A tyrosine on one helix of the target, the Holliday junction resolvase RecU from Shouchella, offers a binder both an aromatic ring and a hydroxyl group. An arginine lies one turn away, with nonpolar side chains on nearby strands and loops.

Target sequence: MRKGHFKSHRPSGQGNRGRAFEEYIDFNNSLYLSNRMAVVTKLPTAMKIVGTQGKKHAAVFDKKSTVDYYGVYAGRPILFDAKSVARTSFPLNMVHAHQVDYLERVEEQGGIAFLLVELREADTTFYLPLGMLRKYLKDARQGGRKSIPIADFEVYAYEVRRGRVPLDYLAVVDKLLERGQVG

The starting design is a helical minibinder of 93 residues: SENVLTAEEINKEFNKIAEELKKAKEKGDLKKMEEILEKFNKVAEKFAKSVEAGKIDPDDEDSEDYKVFQAGIDLMIAILIAIGKRQEELIFN

Computed backbone of the complex, before any changes:
Amino acid sequence: MRKGHFKSHRPSGQGNRGRAFEEYIDFNNSLYLSNRMAVVTKLPTAMKIVGTQGKKHAAVFDKKSTVDYYGVYAGRPILFDAKSVARTSFPLNMVHAHQVDYLERVEEQGGIAFLLVELREADTTFYLPLGMLRKYLKDARQGGRKSIPIADFEVYAYEVRRGRVPLDYLAVVDKLLERGQVG
Amino acid sequence: SENVLTAEEINKEFNKIAEELKKAKEKGDLKKMEEILEKFNKVAEKFAKSVEAGKIDPDDEDSEDYKVFQAGIDLMIAILIAIGKRQEELIFN
């Protein structure tokens, strides 16, 4: 890949693109439903107030980061967050500790929990397993990297490709279930 | 205020919701499960106000306050799972 061509693909503001990514996921979820594959729904805004507010740690929660999506696929609960960034790396400060705890508790109840991460400069979406996320968060607390570079996504995460729907993240779930790595 | 409660009072409301969920699951009553989610949201609002008022501290991992907060998270997940599974059954069967 030539370094110079990235200038022509610089994305617009991150907040606006985050909404576009969520709309794209909503579209793909409607296709999953119409194809009779899965029921995956965006969480209502009211669910986002279960956490704490108005305290010192609430400064982290004032941004109202929660799990974006829940559903059922092949009889298994699925819950995930969607993240979209304008870079070729994923900043760890986009993830709150209570989001990680929430996703871990989903796994304890037999669900499948993950992040969908769009790296807009690379025009690529990754399924980020919770185990990988935990490793990077632990390393960062111990003085390690504060972001996950795209090269690490390419090795330890899973690119979401076109399949039964344009953004077939459930194909990754299928692969991981087959390997005994989720569920 | 009736909207600022102790963790014990919140947990009693969670336990009532858990019993309603059990019955709704036994009957496959999706509409009731959705009503239960709304009830949960109202209790979650009371929890948030109680934290804001200093009556509950969900960050003290050795406290009953923390255990009640975690029980609330587990209950919310259980409600969502029940709704999703029932929706799948109704749509695909």

The binder's third helix runs from that tyrosine and arginine, Tyr102 and Arg105, across the target's strands. Each trial makes one substitution in the current lead, initially the starting design. All structures and outcomes here are computed predictions, and no binding was measured.

## Trial 1: D74N

Q: Binder Asp74, in helix 3, forms a salt bridge with target Arg105 and a backbone hydrogen bond to Gln109. What does D74N do?

A: It is predicted to weaken binding. No reliable pose emerges, so new contacts cannot be assigned, but neutral asparagine presumably forfeits the charge pairing with the arginine.

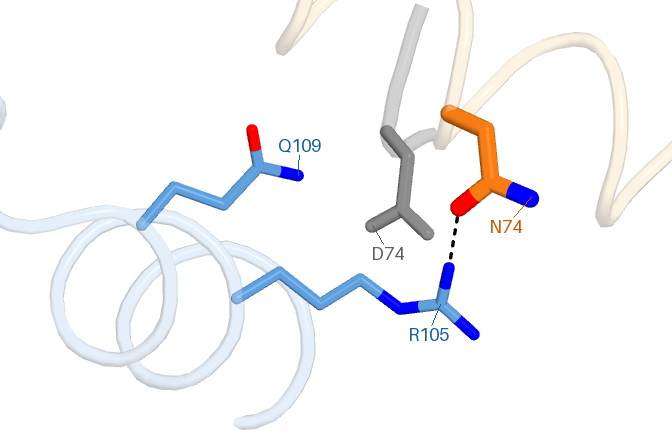
D74N is shown near target Arg105 and Gln109, with the old side chain gray, the new one orange and target residues blue. Throughout, dashed lines are the polar contacts of just the one model drawn; only those that persist from model to model count as bonds in the text.

## Trial 2: E52D

Q: Glu52, in the binder's second helix, grazes target Gln53. What happens when E52D shortens it?

A: Predicted binding is weaker. Aspartate holds no consistent target contact, and the binder shifts. So faint an original contact offers little explanation.

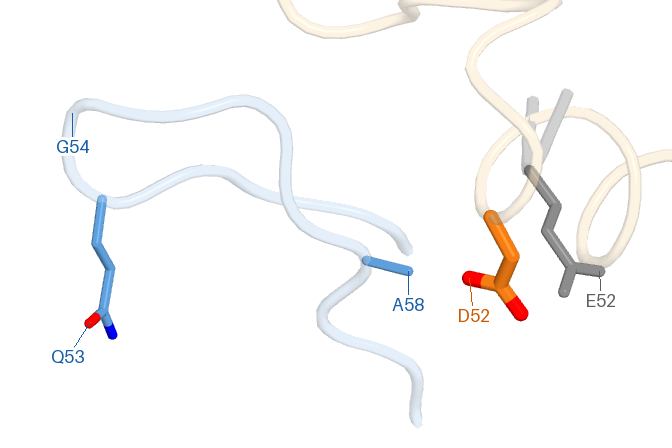
E52D appears with target Gln53, Gly54 and Ala58.

## Trial 3: V51H

Q: Next door, binder Val51 just reaches target Thr52. How does V51H fare?

A: The modelled interface deteriorates. Histidine only brushes target Ile49, so the larger, more polar ring may find too little to interact with.

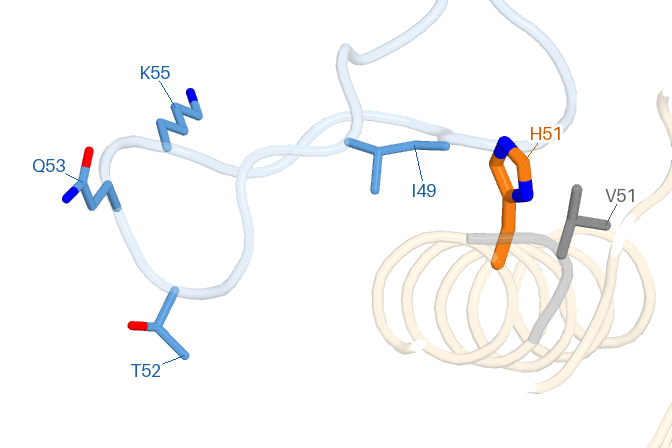
V51H is drawn among target Ile49, Thr52, Gln53 and Lys55.

## Trial 4: M76E

Q: Binder Met76, in helix 3, rests against target Met47 and Tyr102. What follows when M76E puts a carboxylate there?

A: Predicted binding is far stronger, and this design becomes the current lead. Glutamate contacts target Thr45, Ala46, Met47 and Tyr102, hydrogen bonding to the tyrosine and to the backbone of Ala46 and Met47. These polar links probably anchor the helix better than methionine can.

The binder also moves: its Phe47 meets target Met47 and Val50, while its Gln70 loses a hydrogen bond to target Arg105.

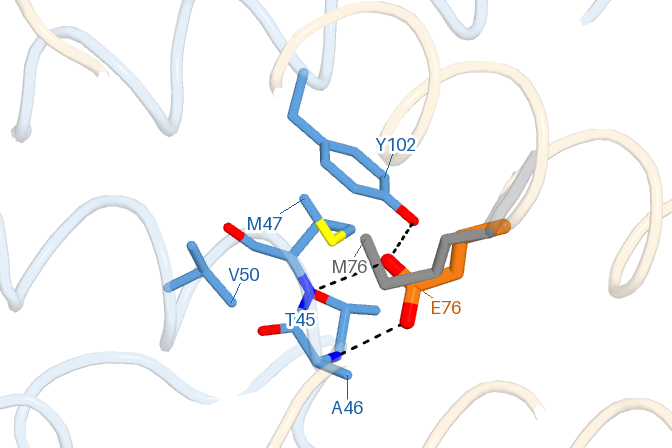
M76E is shown with target Thr45, Ala46, Met47, Val50 and Tyr102.

## Trial 5: I73Q

Q: On the same helix, binder Ile73 lies against target Met47, Tyr102 and Arg105. What is the effect of I73Q?

A: Predicted binding is reduced. Glutamine keeps these neighbours and hydrogen bonds to the backbone of target Met47, but helix 2 loses contacts with target Val50 and Gln53. The new bond apparently cannot replace isoleucine's nonpolar fit.

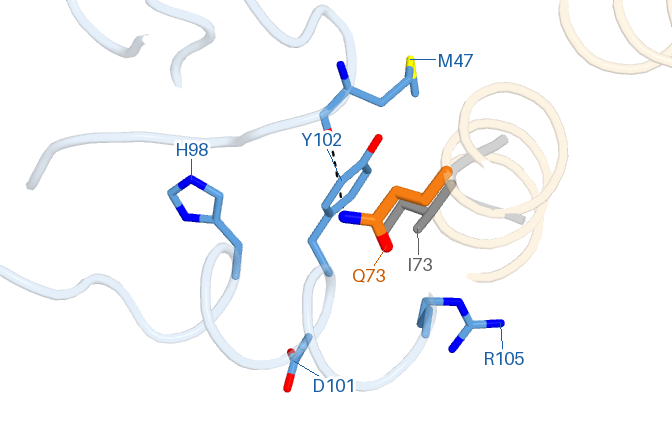
I73Q appears beside target Met47, Tyr102 and Arg105.

## Trial 6: F47I

Q: Binder Phe47, in helix 2, leans on target Met47 and Val50. What comes of replacing its ring through F47I?

A: The substitution is predicted to diminish binding. Isoleucine retains target Met47 but loses Val50, and neighbouring binder contacts fall away too. The ring's reach likely helps hold helix 2 against this loop.

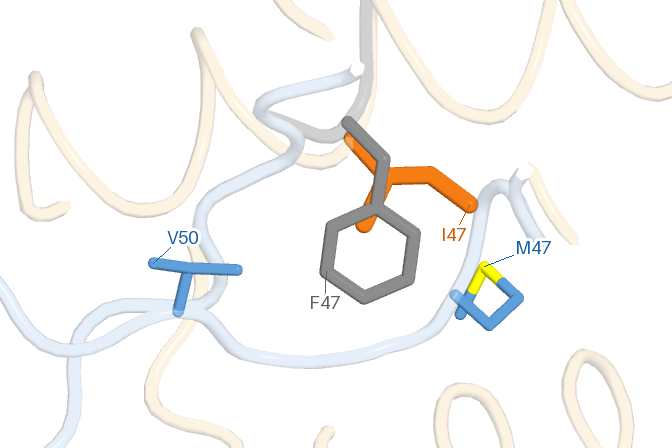
F47I is drawn with target Met47 and Val50.

## Trial 7: F69I

Q: Binder Phe69, in helix 3, touches target Met47, Val50, Gly51 and His98. What does F69I change?

A: Predicted binding is weaker. Only a glancing contact with target Met47 remains, suggesting that isoleucine is too short to bridge the target's loop and helix.

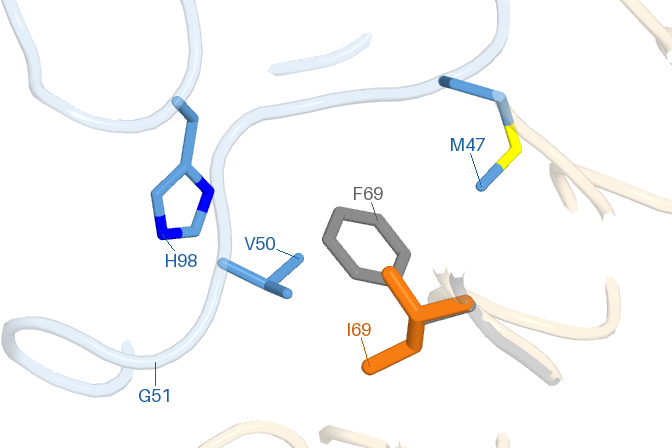
F69I is shown among target Met47, Val50, Gly51 and His98.

## Trial 8: G84F

Q: Farther along helix 3, binder Gly84 skims target Tyr70 and Val72. What happens when G84F adds a ring?

A: Predicted binding is essentially unchanged, and the current lead keeps glycine. Phenylalanine spreads over target Val39, Thr41, Leu43, Tyr70, Gly71 and Val72, but binder Leu80 and Ile81 lose backbone hydrogen bonds to that tyrosine. The gains and losses may cancel.

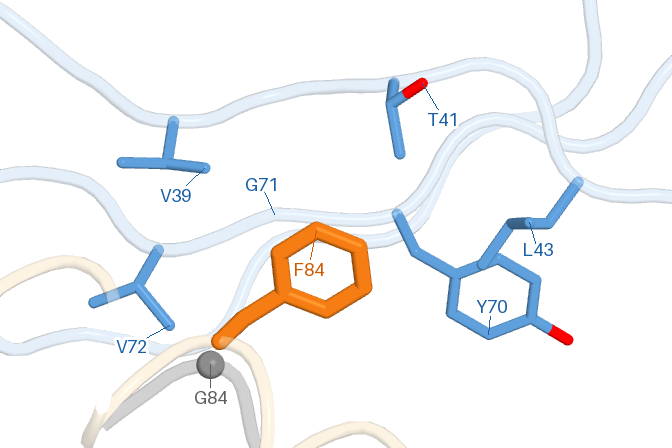
G84F appears with target Val39, Thr41, Leu43, Tyr70, Gly71 and Val72.

## Trial 9: I73L

Q: Binder Ile73 still meets target Met47, Tyr102 and Arg105. How does its isomer perform in I73L?

A: The modelled interface deteriorates. Leucine keeps target Tyr102 and Arg105 but loses Met47, as does binder Phe47. With glutamine also falling short, this position seems to depend on isoleucine's shape as well as its nonpolar character.

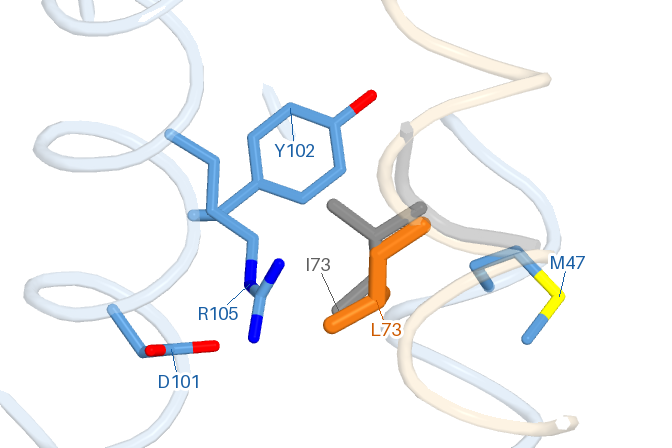
I73L is drawn beside target Met47, Asp101, Tyr102 and Arg105.

## Trial 10: I77V

Q: Binder Ile77, in helix 3, nestles among target Tyr102, Arg105, Val106 and Gln109. What results when I77V removes one carbon?

A: This is predicted to weaken binding. Valine keeps the other partners but no longer reaches target Arg105, so the extra carbon probably completes the fit between the helices.

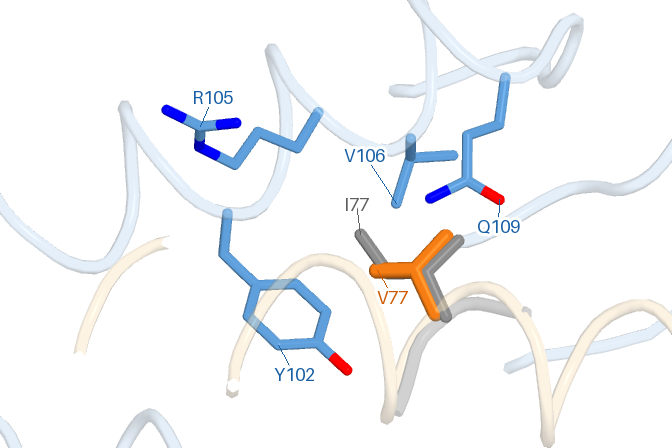
I77V is shown with target Tyr102, Arg105, Val106 and Gln109.

## Trial 11: E76A

Q: Binder Glu76 hydrogen bonds to target Tyr102 and the backbone of Ala46 and Met47. What does E76A do?

A: Predicted binding is greatly reduced. Alanine makes none of these bonds and scarcely reaches target Met47; the binder shifts, losing contacts from helix 2 to target Val50 and Gln53. This supports the idea of a polar anchor at position 76.

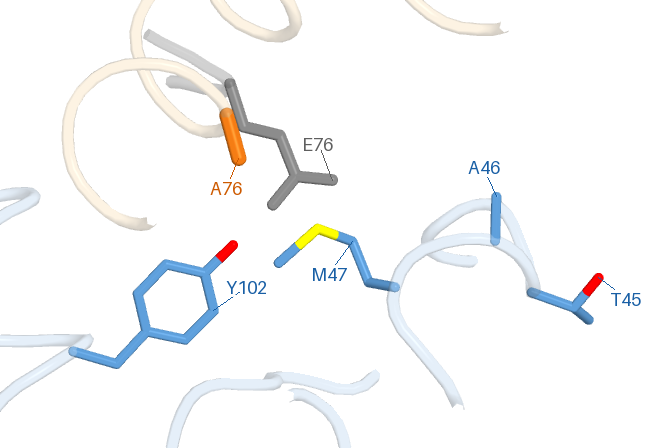
E76A appears near target Thr45, Ala46, Met47 and Tyr102.

## Trial 12: F92W

Q: At the end of helix 3, binder Phe92 sits against target Arg36, Met37, Ala38 and Val39. How does the larger ring of F92W fare?

A: The modelled interface deteriorates sharply. Tryptophan keeps the other neighbours but loses target Val39. It may be too bulky to seat properly, though this contact change alone hardly explains so large an effect.

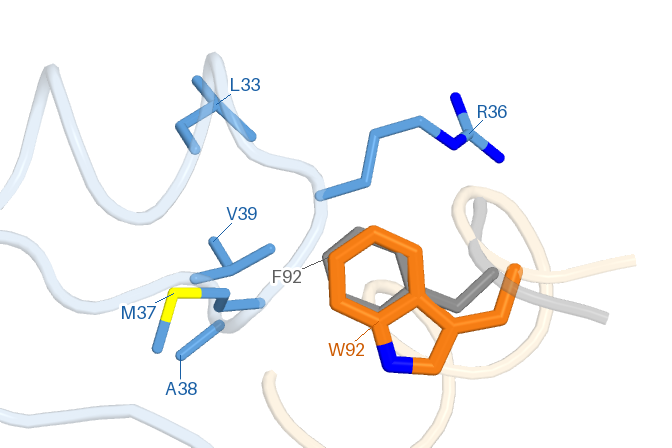
F92W is drawn with target Leu33, Arg36, Met37, Ala38 and Val39.

## Trial 13: A44K

Q: Binder Ala44, in helix 2, lightly touches target Ala46, Met47 and Val50. What follows from the long, charged side chain of A44K?

A: It is predicted to diminish binding. In a shifted pose, the lysine and binder Phe47 and Phe69 meet target Phe61, while helix 2 gives up contacts with target Met47 and Val50. Lysine may crowd the loop into a less favorable arrangement.

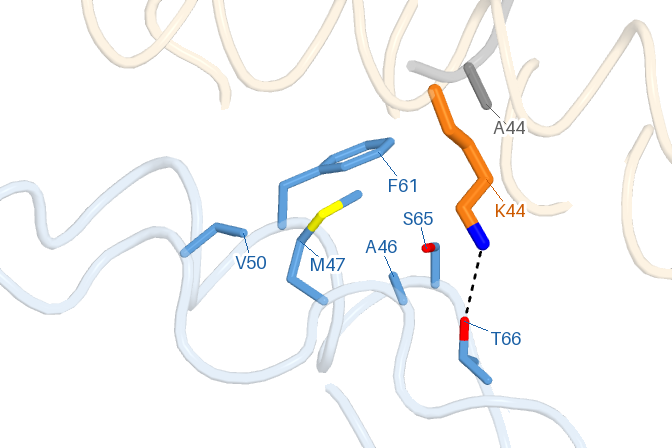
A44K is shown with target Ala46, Met47, Val50 and Phe61.

## Trial 14: E52Q

Q: Binder Glu52 makes marginal contact with target Gln53. What happens when E52Q keeps its length but removes its charge?

A: Predicted binding stays about the same, and the substitution is not carried forward. Glutamine hydrogen bonds to target Gln53, and binder Gln70 to target Asp101. These bonds may do little more than replace bonds to water.

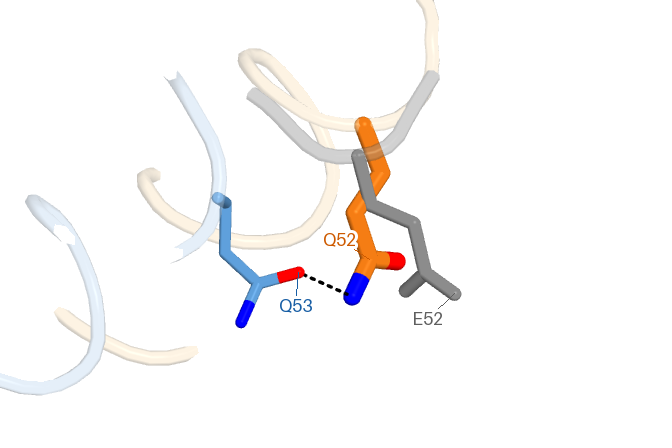
E52Q appears beside target Gln53.

## Trial 15: E76H

Q: Binder Glu76 links target Tyr102 with the loop backbone at Ala46 and Met47. What is the effect of E76H?

A: The substitution is predicted to strengthen binding, and it joins the current lead. Histidine keeps a hydrogen bond to target Tyr102 and lies against it and Thr66, giving up the backbone bonds. The pose changes: binder Phe14, Phe40 and Ala44 gain target Phe61, while binder Phe40 and Phe47 leave target Met47.

Glutamate and histidine share the tyrosine bond that methionine and alanine lack, so that bond likely matters. Histidine's further advantage may come from the rearranged packing.

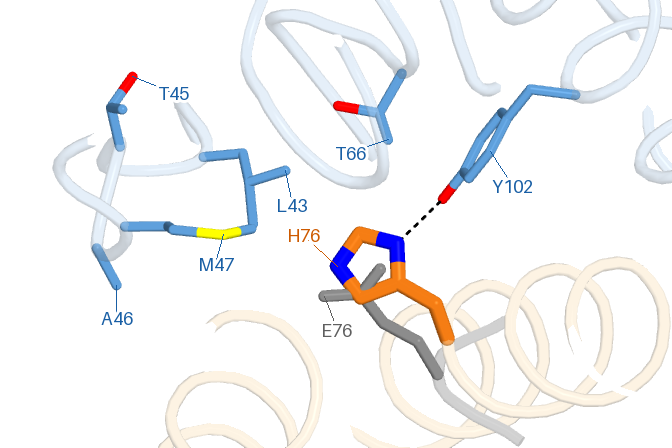
E76H is drawn with target Ala46, Met47, Thr66 and Tyr102.

## What the predictions favor

The best design overall differs from the start only by M76H, and its predicted binding is far stronger: SENVLTAEEINKEFNKIAEELKKAKEKGDLKKMEEILEKFNKVAEKFAKSVEAGKIDPDDEDSEDYKVFQAGIDLHIAILIAIGKRQEELIFN

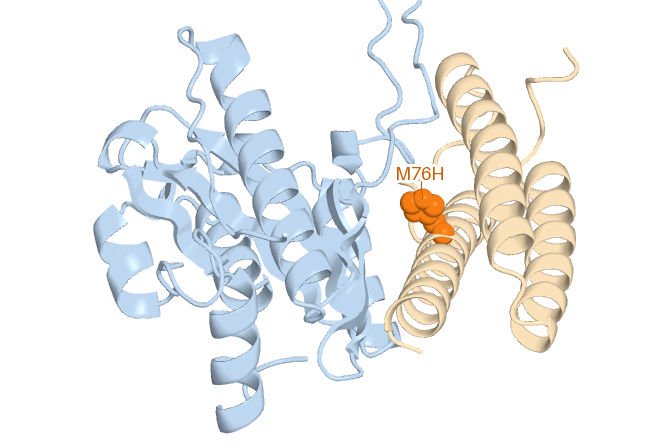
The final complex is shown with the target pale blue, the binder pale orange and the M76H side chain as orange spheres.

The predictions favor an interface carried mainly by the binder's third helix. Position 76 does best with a polar side chain that hydrogen bonds to target Tyr102, histidine ahead of glutamate. Around it, the binder benefits from a negative Asp74 facing target Arg105, and from isoleucines at 73 and 77 against the same target helix.

Phenylalanine is favored at binder positions 47 and 69, which finally rest on target Val60 and Phe61, although both were tested only in the earlier pose. It is also favored at position 92, beside target Val39.

In the binder, the predictions argue most strongly against alanine at 76 and tryptophan at 92. They also discourage neutralizing Asp74, shrinking or reshaping the nonpolar contact residues, and placing lysine at 44, histidine at 51 or aspartate at 52. Added contacts alone, as at positions 84 and 52, need not bring a predicted gain.